Designing a minibinder for a CobW C-terminal domain

An arginine stands on a strand of the CobW C-terminal domain-containing protein from Paenibacillus selenitireducens. With a nearby lysine, it puts positive charge beside a largely hydrophobic stretch of sheet, the site for a 67-residue minibinder.

Target sequence: MSHRTVRLSSNPVLERNPVRSEPSVIPSHTRLRTLCLPCPSNGSITRVQVEHFIMQWSNQLIRAKGDIKFAAHQETQLMQFAGKRIYWEKTRADTDDSYIVLIGLDMDIDLIKQSWARLLPSP

Starting binder: MTFRERVFNMFLSTARDIFKDVMGEAYKSHPEIRRLFREGRDPANHPRVQRELLAVLARQIAIKRAQ

Modelled complex:
Amino acid sequence: MSHRTVRLSSNPVLERNPVRSEPSVIPSHTRLRTLCLPCPSNGSITRVQVEHFIMQWSNQLIRAKGDIKFAAHQETQLMQFAGKRIYWEKTRADTDDSYIVLIGLDMDIDLIKQSWARLLPSP
Amino acid sequence: MTFRERVFNMFLSTARDIFKDVMGEAYKSHPEIRRLFREGRDPANHPRVQRELLAVLARQIAIKRAQ
């Protein structure tokens, strides 16, 4: 008799006491951030540069929108980023100022600003 | 309308779109939200993102009203 009766069951237990229930008592490391980036006023930035910039940061972004007036277009263009895609429309906004707003998770604000600044002409 | 007001309204529009994606479609199209999350298309469908977005929207509305 001996034995070892129960453990033989090698039983697949599964998890005898796993439970460290890890509820969300751990503080969230994910934080929504918002950022506004003024667009270069001299008109040198191109639509492709904006698209490459947005896609560079797409893993940190939830959505982005902006009114951007390009030298190649008479009408201000509305940029929208959602679902890992960028959409452009003509808008009737009558504005001389161009800008992009970003909303995202754990955005590296300083690095995003530095990347954006490299598209601007040097002051 | 001033530049600051245009930027603020654009932030509200953007947050409102995220909120509609997460709250409105979640109630009616649960499998589609899960599919989009699995494909990495829009992380706004995550429940924690949803709570954070409501806080962002509420904070921006409160800032606007304090002016």
């Amino acid at each position: 008799m001996s034995h070892r009766t129960v453990r033989l069951s090698s039983n697949p237990v599964l998890e005898r006491n796993p439970v460290r229930s890890e509820p969300s008592v751990i503080p969230s490391h994910t934080r929504l951030r918002t950022l506004c980036l003024p667009c270069p006023s001299n008109g040198s930035i191109t639509r492709v540069q904006v698209e490459h910039f947005i896609m560079q940061w797409s893993n940190q972004l939830i959505r982005a929108k902006g009114d951007i007036k390009f030298a190649a277009h008479q009408e201000t263009q509305l940029m929208q980023f959602a679902g890992k895609r960028i959409y452009w429309e003509k808008t009737r906004a009558d504005t001389d100022d161009s800008y992009i707003v970003l909303i995202g998770l754990d955005m590296d604000i300083d690095l995003i600003k530095q990347s954006w600044a490299r598209l601007l002409p040097s002051p | 309308m001033t530049f600051r007001e245009r930027v603020f309204n654009m932030f509200l529009s953007t947050a409102r779109d995220i909120f509609k994606d997460v709250m409105g479609e979640a109630y009616k199209s649960h499998p589609e939200i899960r599919r989009l999350f699995r494909e990495g298309r829009d992380p706004a469908n995550h429940p924690r993102v949803q709570r954070e977005l409501l806080a962002v929207l509420a904070r921006q509305i409160a800032i606007k009203r304090a002016q």

That arginine is the target's Arg63. It forms salt bridges with Asp17 and Asp21 on the binder's first helix, and Asp17 also pairs with target Lys65. Along the same helix, Phe3, Val7, Met10, Phe11, Thr14 and Ile18 cover a surface that includes target Tyr99, Val101 and Ile103. The binder's fourth helix rests against target Leu32.

All structures and changes in binding here come from computation, not measurement. Each design is compared with its parent, the best design so far.

Design 1. What does V7F/D17E do to the starting binder? Prediction: it ranks worse. In the parent, Val7 fits against target Cys36 and Tyr99, while Asp17 pairs with target Arg63 and Lys65. The variant cannot be placed reliably. A ring may crowd the valine's spot, or the longer acid may misalign the salt bridges.

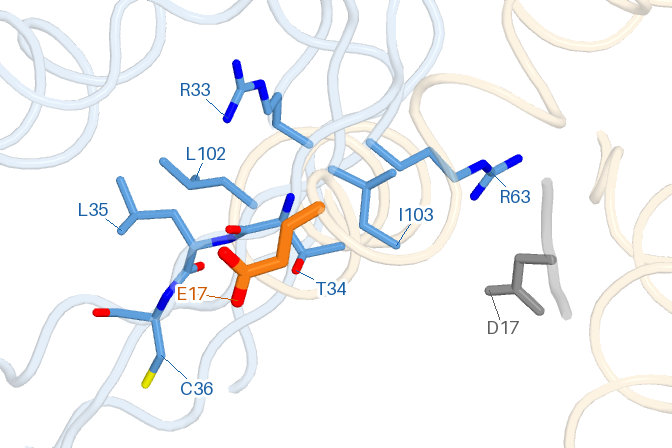
D17E with target residues including Arg63 and Ile103; close-ups show the old side chain in gray, the new in orange and the target's residues in blue. These views use one predicted model apiece and draw its polar contacts as dashes; a bond that most other predictions lack is treated as absent in the text.

Design 2. How does F11Q/A44L/E52L fare? Prediction: it is expected to be a weaker binder. The parent's Phe11 covers target Thr34, Leu35, Cys36, Val101 and Ile103, its Glu52 meets target Leu32, and its Ala44 has no stable contact. No dependable pose emerges, but putting polar glutamine on a mostly hydrophobic patch is a plausible cost.

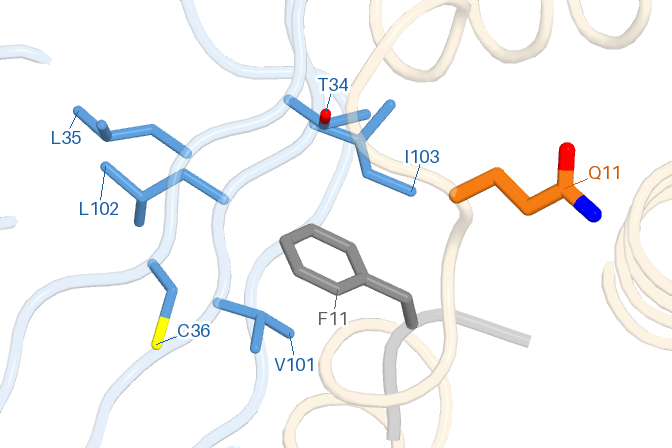
F11Q with target residues including Thr34, Cys36, Val101 and Ile103.

Design 3. What happens with the smaller side chains of V7A/I18V/A44G? Prediction: computed affinity falls. Binder Val7 normally touches target Cys36 and Tyr99, and binder Ile18 lies on target Ile62, Arg63 and Ile103. The new arrangement is uncertain. Trimming both may leave gaps, while glycine may loosen the fourth helix.

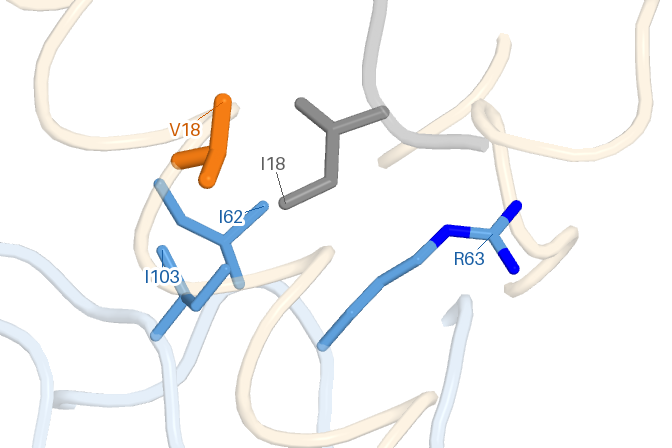
I18V beside target Ile62, Arg63 and Ile103.

Design 4. Where does F3N/A44M/R48G land? Prediction: it ranks below the parent. Of the three original residues, only Phe3 holds a steady contact, against target Asp97 and Tyr99. Losing its ring is the natural suspect, although the variant has no trustworthy pose to check.

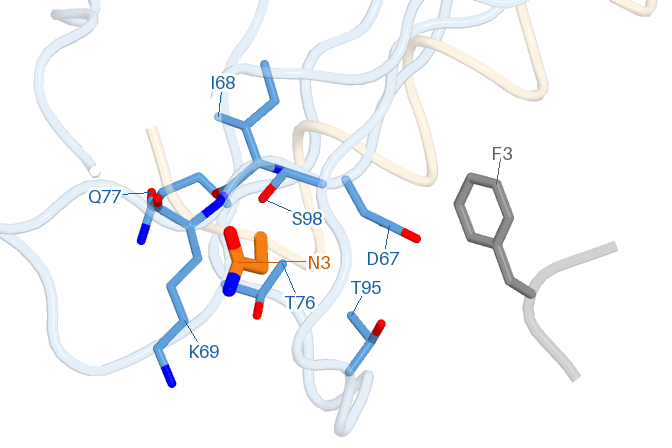
F3N with target residues including Asp67, Thr95 and Ser98.

Design 5. What comes of F3E/A15Y/D21E? Prediction: the design is expected to bind worse. An acid replaces the ring beside target Asp97, tyrosine replaces an alanine that grazes target Ile103, and an acid paired with target Arg63 grows longer. Repulsion or crowding could be responsible, but the new contacts are unresolved.

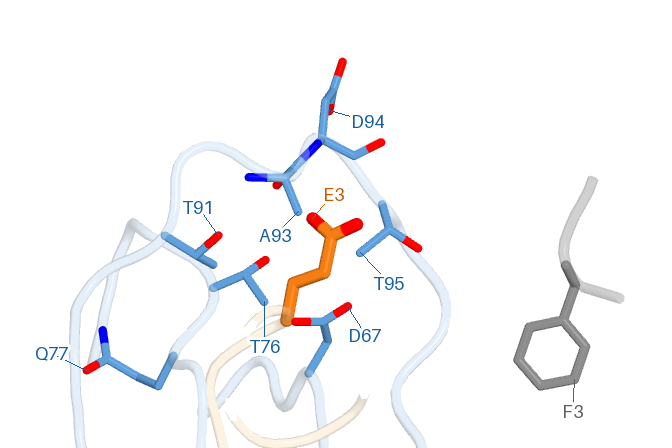
F3E with target residues including Asp67, Asp94 and Thr95.

Design 6. How does the binder take R6I/T14Y? Prediction: modelled affinity drops. The parent's Arg6 leans on target Thr95, and its Thr14 sits among target Arg63, Lys65 and Ile103. Tyrosine may be too large for that space, though no reliable placement confirms it. The starting binder remains the parent.

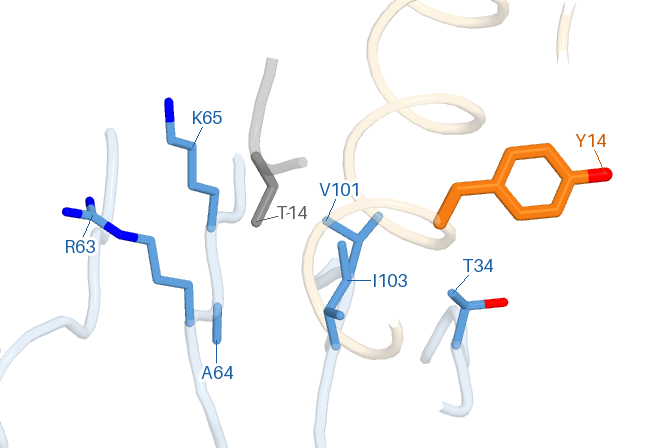
T14Y with target residues including Arg63, Lys65 and Ile103.

Design 7. What is the effect of M1P/A15M? Prediction: it is expected to be a far stronger binder. Where Ala15 only brushes target Ile103, Met15 packs against it, and the binder shifts. Position 1 makes no lasting contact either way. The flexible, hydrophobic methionine probably fills spare room, though a contribution from proline cannot be excluded. Both mutations carry forward.

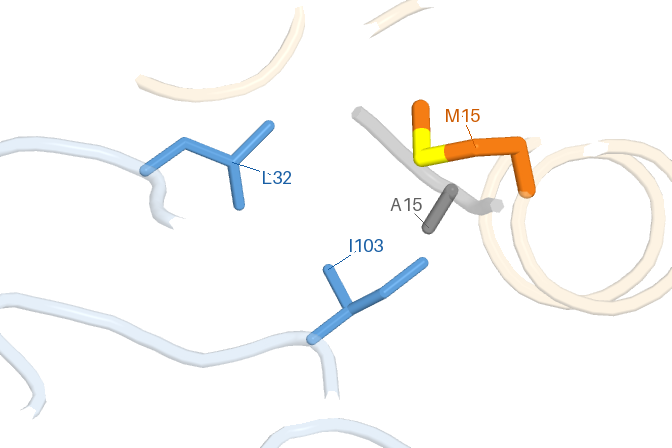
A15M near target Leu32 and Ile103.

Design 8. What does F3V/A44I/A62M do to this parent? Prediction: it ranks far worse. Binder Phe3 lies against target Asp97 and Tyr99, binder Ala44 now meets target Thr34, and binder Ala62 has no steady partner. The variant's pose is unclear. Valine may be too short at position 3, or isoleucine too bulky at 44.

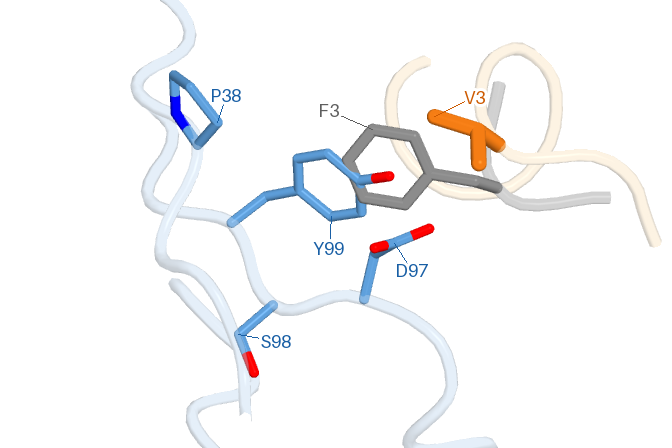
F3V beside target Pro38, Asp97, Ser98 and Tyr99.

Design 9. How does R6I/S13V/R65D compare? Prediction: computed affinity falls sharply. The parent's Arg6 touches target Thr95, its Ser13 hydrogen-bonds to target Lys65, and its Arg65 has no regular contact. Valine lacks the hydroxyl for that bond, which may matter, but there is no credible pose to show what changes.

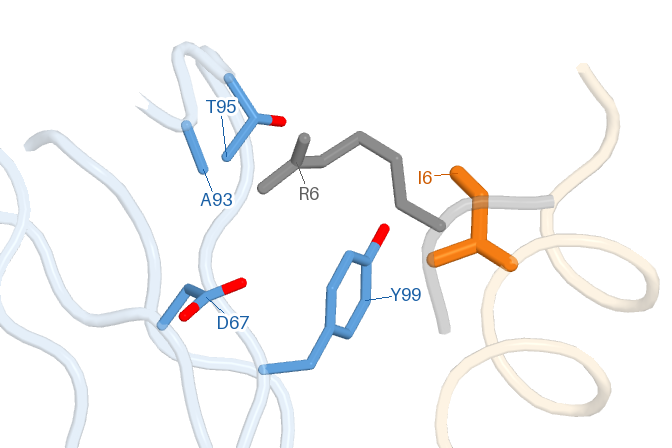
R6I with target Asp67, Ala93, Thr95 and Tyr99.

Design 10. What follows from Y27K/K28Y/V56L? Prediction: the design is expected to bind far better. None of these positions steadily touches the target before or after, so their own contacts do not explain the gain. The binder does shift: its Gln50 reaches target Thr34, and its Leu57 and Ala58 reach target Leu32, while its Phe11 leaves target Leu35, Cys36 and Val101. The mutations may act indirectly by reseating the fourth helix. All three carry forward.

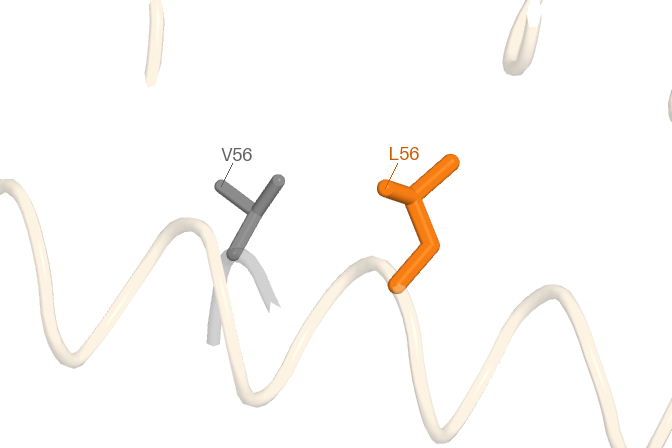
V56L on the binder, with no target residue close enough to be drawn.

Design 11. What do the two acids of R4E/M10E bring? Prediction: a far weaker binder is expected. The parent's Arg4 sits near the target's own Arg4, so reversing its charge looks sensible. Its Met10, however, nestles among target Lys65, Gly66, Leu78, Tyr99 and Val101. Burying a charge there probably outweighs any relief, although the variant cannot be positioned with confidence.

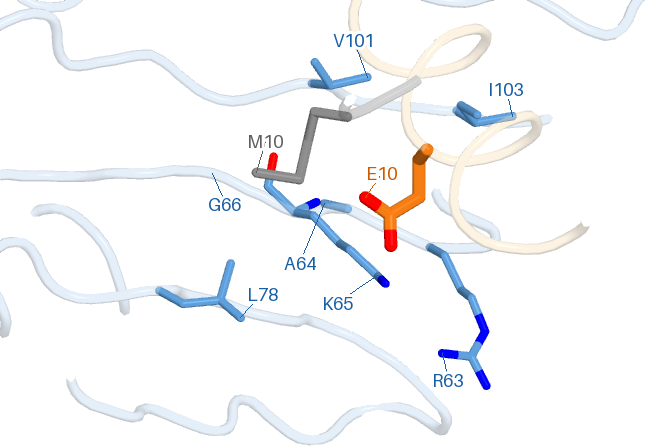
M10E with target residues including Lys65, Gly66, Leu78 and Val101.

Design 12. How does F8I/Q50T/A58D turn out? Prediction: it ranks worse. Binder Gln50 hydrogen-bonds to the backbone of target Leu8 and packs against that residue and Thr34, whereas the shorter threonine only skims Thr34. In the shifted pose, binder position 58 trades target Leu32 for Thr30, and position 8 loses its faint touch on target Leu8. Binder Phe11 regains target Val101, apparently without making up the difference.

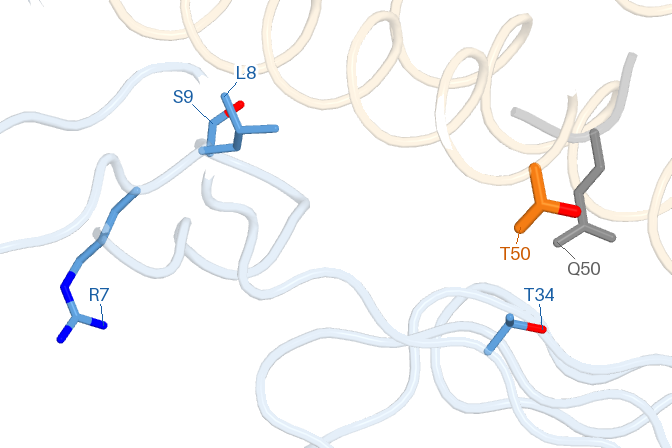
Q50T beside target Arg7, Leu8, Ser9 and Thr34.

Design 13. What about F3E/F8L? Prediction: modelled affinity falls a long way. Binder Glu3 stays on target Tyr99 and adds a hydrogen bond to it, but leaves target Asp97, perhaps through repulsion. Position 8 no longer grazes target Leu8. As the binder moves, its Met10 exchanges target Leu78 and Tyr99 for Asp67, and its Thr14 loses target Lys65. The new bond seems poor compensation for disturbed packing.

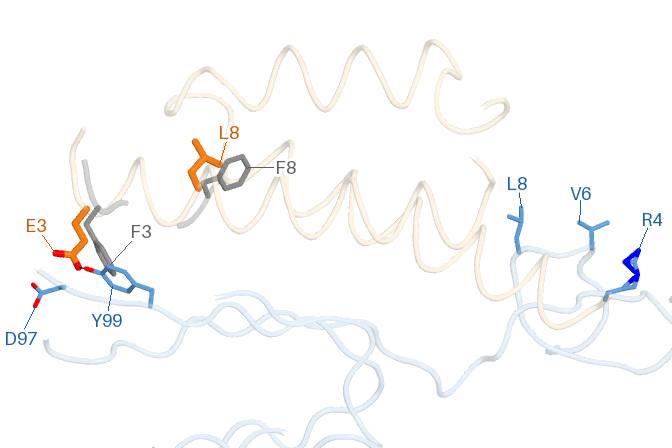
F3E/F8L with target Arg4, Val6, Leu8, Asp97 and Tyr99.

Design 14. Where does F3R/K27A stand? Prediction: it ranks about level with the parent, which is kept. Binder Arg3 contacts target Asp97 but not Tyr99, and position 27 still has no steady partner. Binder Met10 swaps target Leu78 for Asp67, and binder Ala58 leaves target Leu32. A positive charge near Asp97 may offset the missing ring, though no salt bridge appears there.

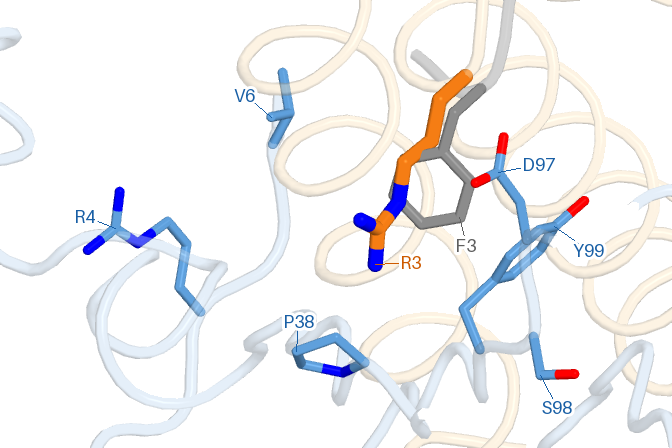
F3R with target residues including Pro38, Asp97 and Tyr99.

Design 15. What results from R4Q/I61W? Prediction: it is expected to bind far worse. Glutamine removes the like-charge pairing with target Arg4 and finds no steady partner. Binder Ile61 rests on target Leu32, but Trp61 meets target Ile62 instead. The pose changes, separating binder Thr14 from target Lys65 and binder Gln50 from target Thr34. The large ring may be pushing the binder out of place.

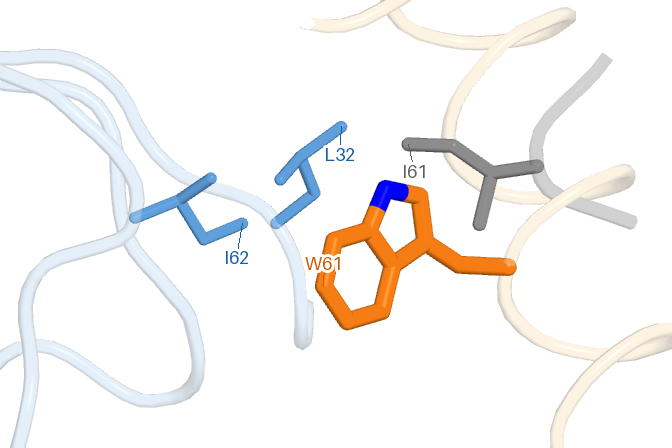
I61W near target Leu32 and Ile62.

Design 16. How does D17F/Q50N/I61R perform? Prediction: it ranks far below the parent. Phenylalanine cannot keep the salt bridges to target Arg63 and Lys65, asparagine may fall short of the target's Leu8 backbone, and arginine brings charge to the contact with target Leu32. Any of these could hurt, and the variant settles into no convincing pose.

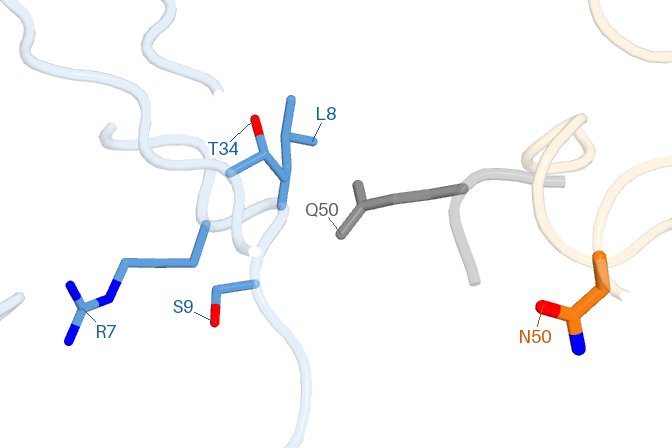
Q50N with target Arg7, Leu8, Ser9 and Thr34.

Design 17. What changes with F8D/D17Q/R65V? Prediction: computed affinity drops steeply. Binder Gln17 still reaches target Arg63 and Lys65, but hydrogen bonds replace the salt bridges, suggesting that the charge matters. The other two positions lose light contacts with target Leu8, Thr30 and Leu105. The binder also shifts, so its Phe11 recovers target Leu35, Cys36 and Val101, while its Arg6, Met10 and Thr14 lose target Thr95, Leu78 and Lys65, respectively.

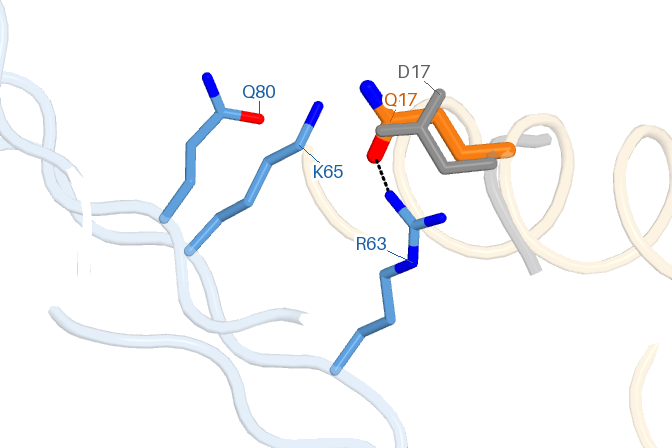
D17Q beside target Arg63, Lys65 and Gln80.

Design 18. What does M10W/I61L yield? Prediction: it is expected to be a much weaker binder. The parent's Met10 fits a hollow around target Gly66, Leu78 and Val101, where a rigid tryptophan may lack room. Leucine also changes the shape presented to target Leu32. With the pose undetermined and the mutations paired, neither can be singled out.

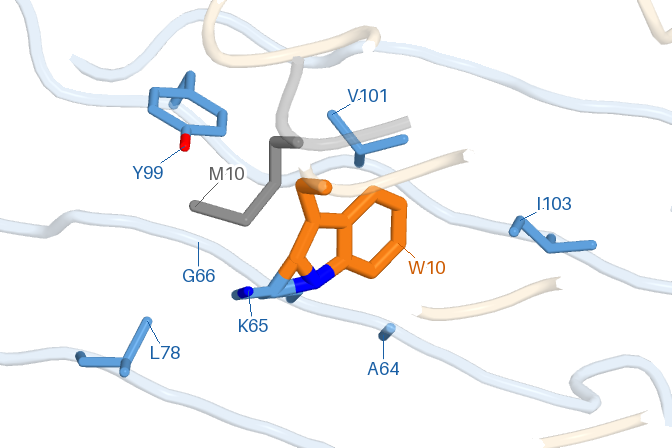
M10W with target residues including Lys65, Gly66, Leu78, Tyr99 and Val101.

The best overall is design 10, which carries M1P/A15M/Y27K/K28Y/V56L and is predicted to bind far better than the start, with a confidently modelled interface.

Final binder: PTFRERVFNMFLSTMRDIFKDVMGEAKYSHPEIRRLFREGRDPANHPRVQRELLALLARQIAIKRAQ

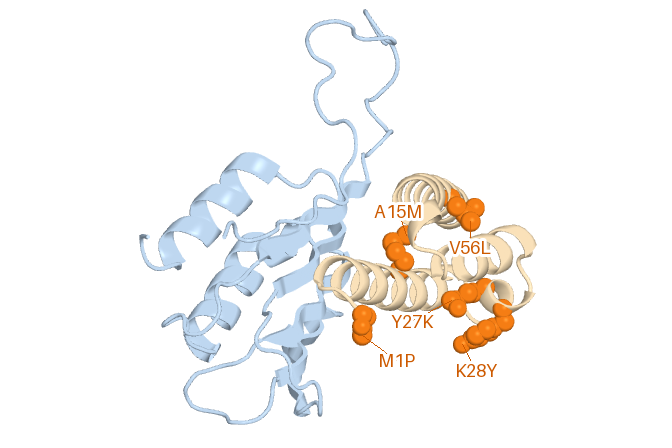
The final complex, with the target in pale blue, the binder in pale orange and side chains that differ from the start as orange spheres.

So what does this target want? The predictions favor a helix that lays fitted, mostly hydrophobic side chains along the sheet. Binder Val7 meets target Cys36 and Tyr99, binder Met10 fills the hollow by target Gly66, and binder Phe11, Thr14, Met15 and Ile18 surround target Ile103. At binder position 3, beside target Asp97, phenylalanine serves and arginine appears tolerable.

Along the charged edge, they favor aspartates at binder positions 17 and 21 for target Arg63, with binder Asp17 and Ser13 also engaging target Lys65. Binder Arg6 pairs with target Asp97. On the fourth helix, Gln50 has the length to reach the target's Leu8 backbone, while nonpolar Leu57, Ala58 and Ile61 cover target Leu32. Positions outside the interface deserve attention too, since they may influence how that helix sits.

Because every design combines mutations, the cautions are inferences. The predictions argue against acids at binder positions 3 and 10, large rings at 7, 10, 14 and 61, a neutral residue at 17, and a shorter side chain at 50.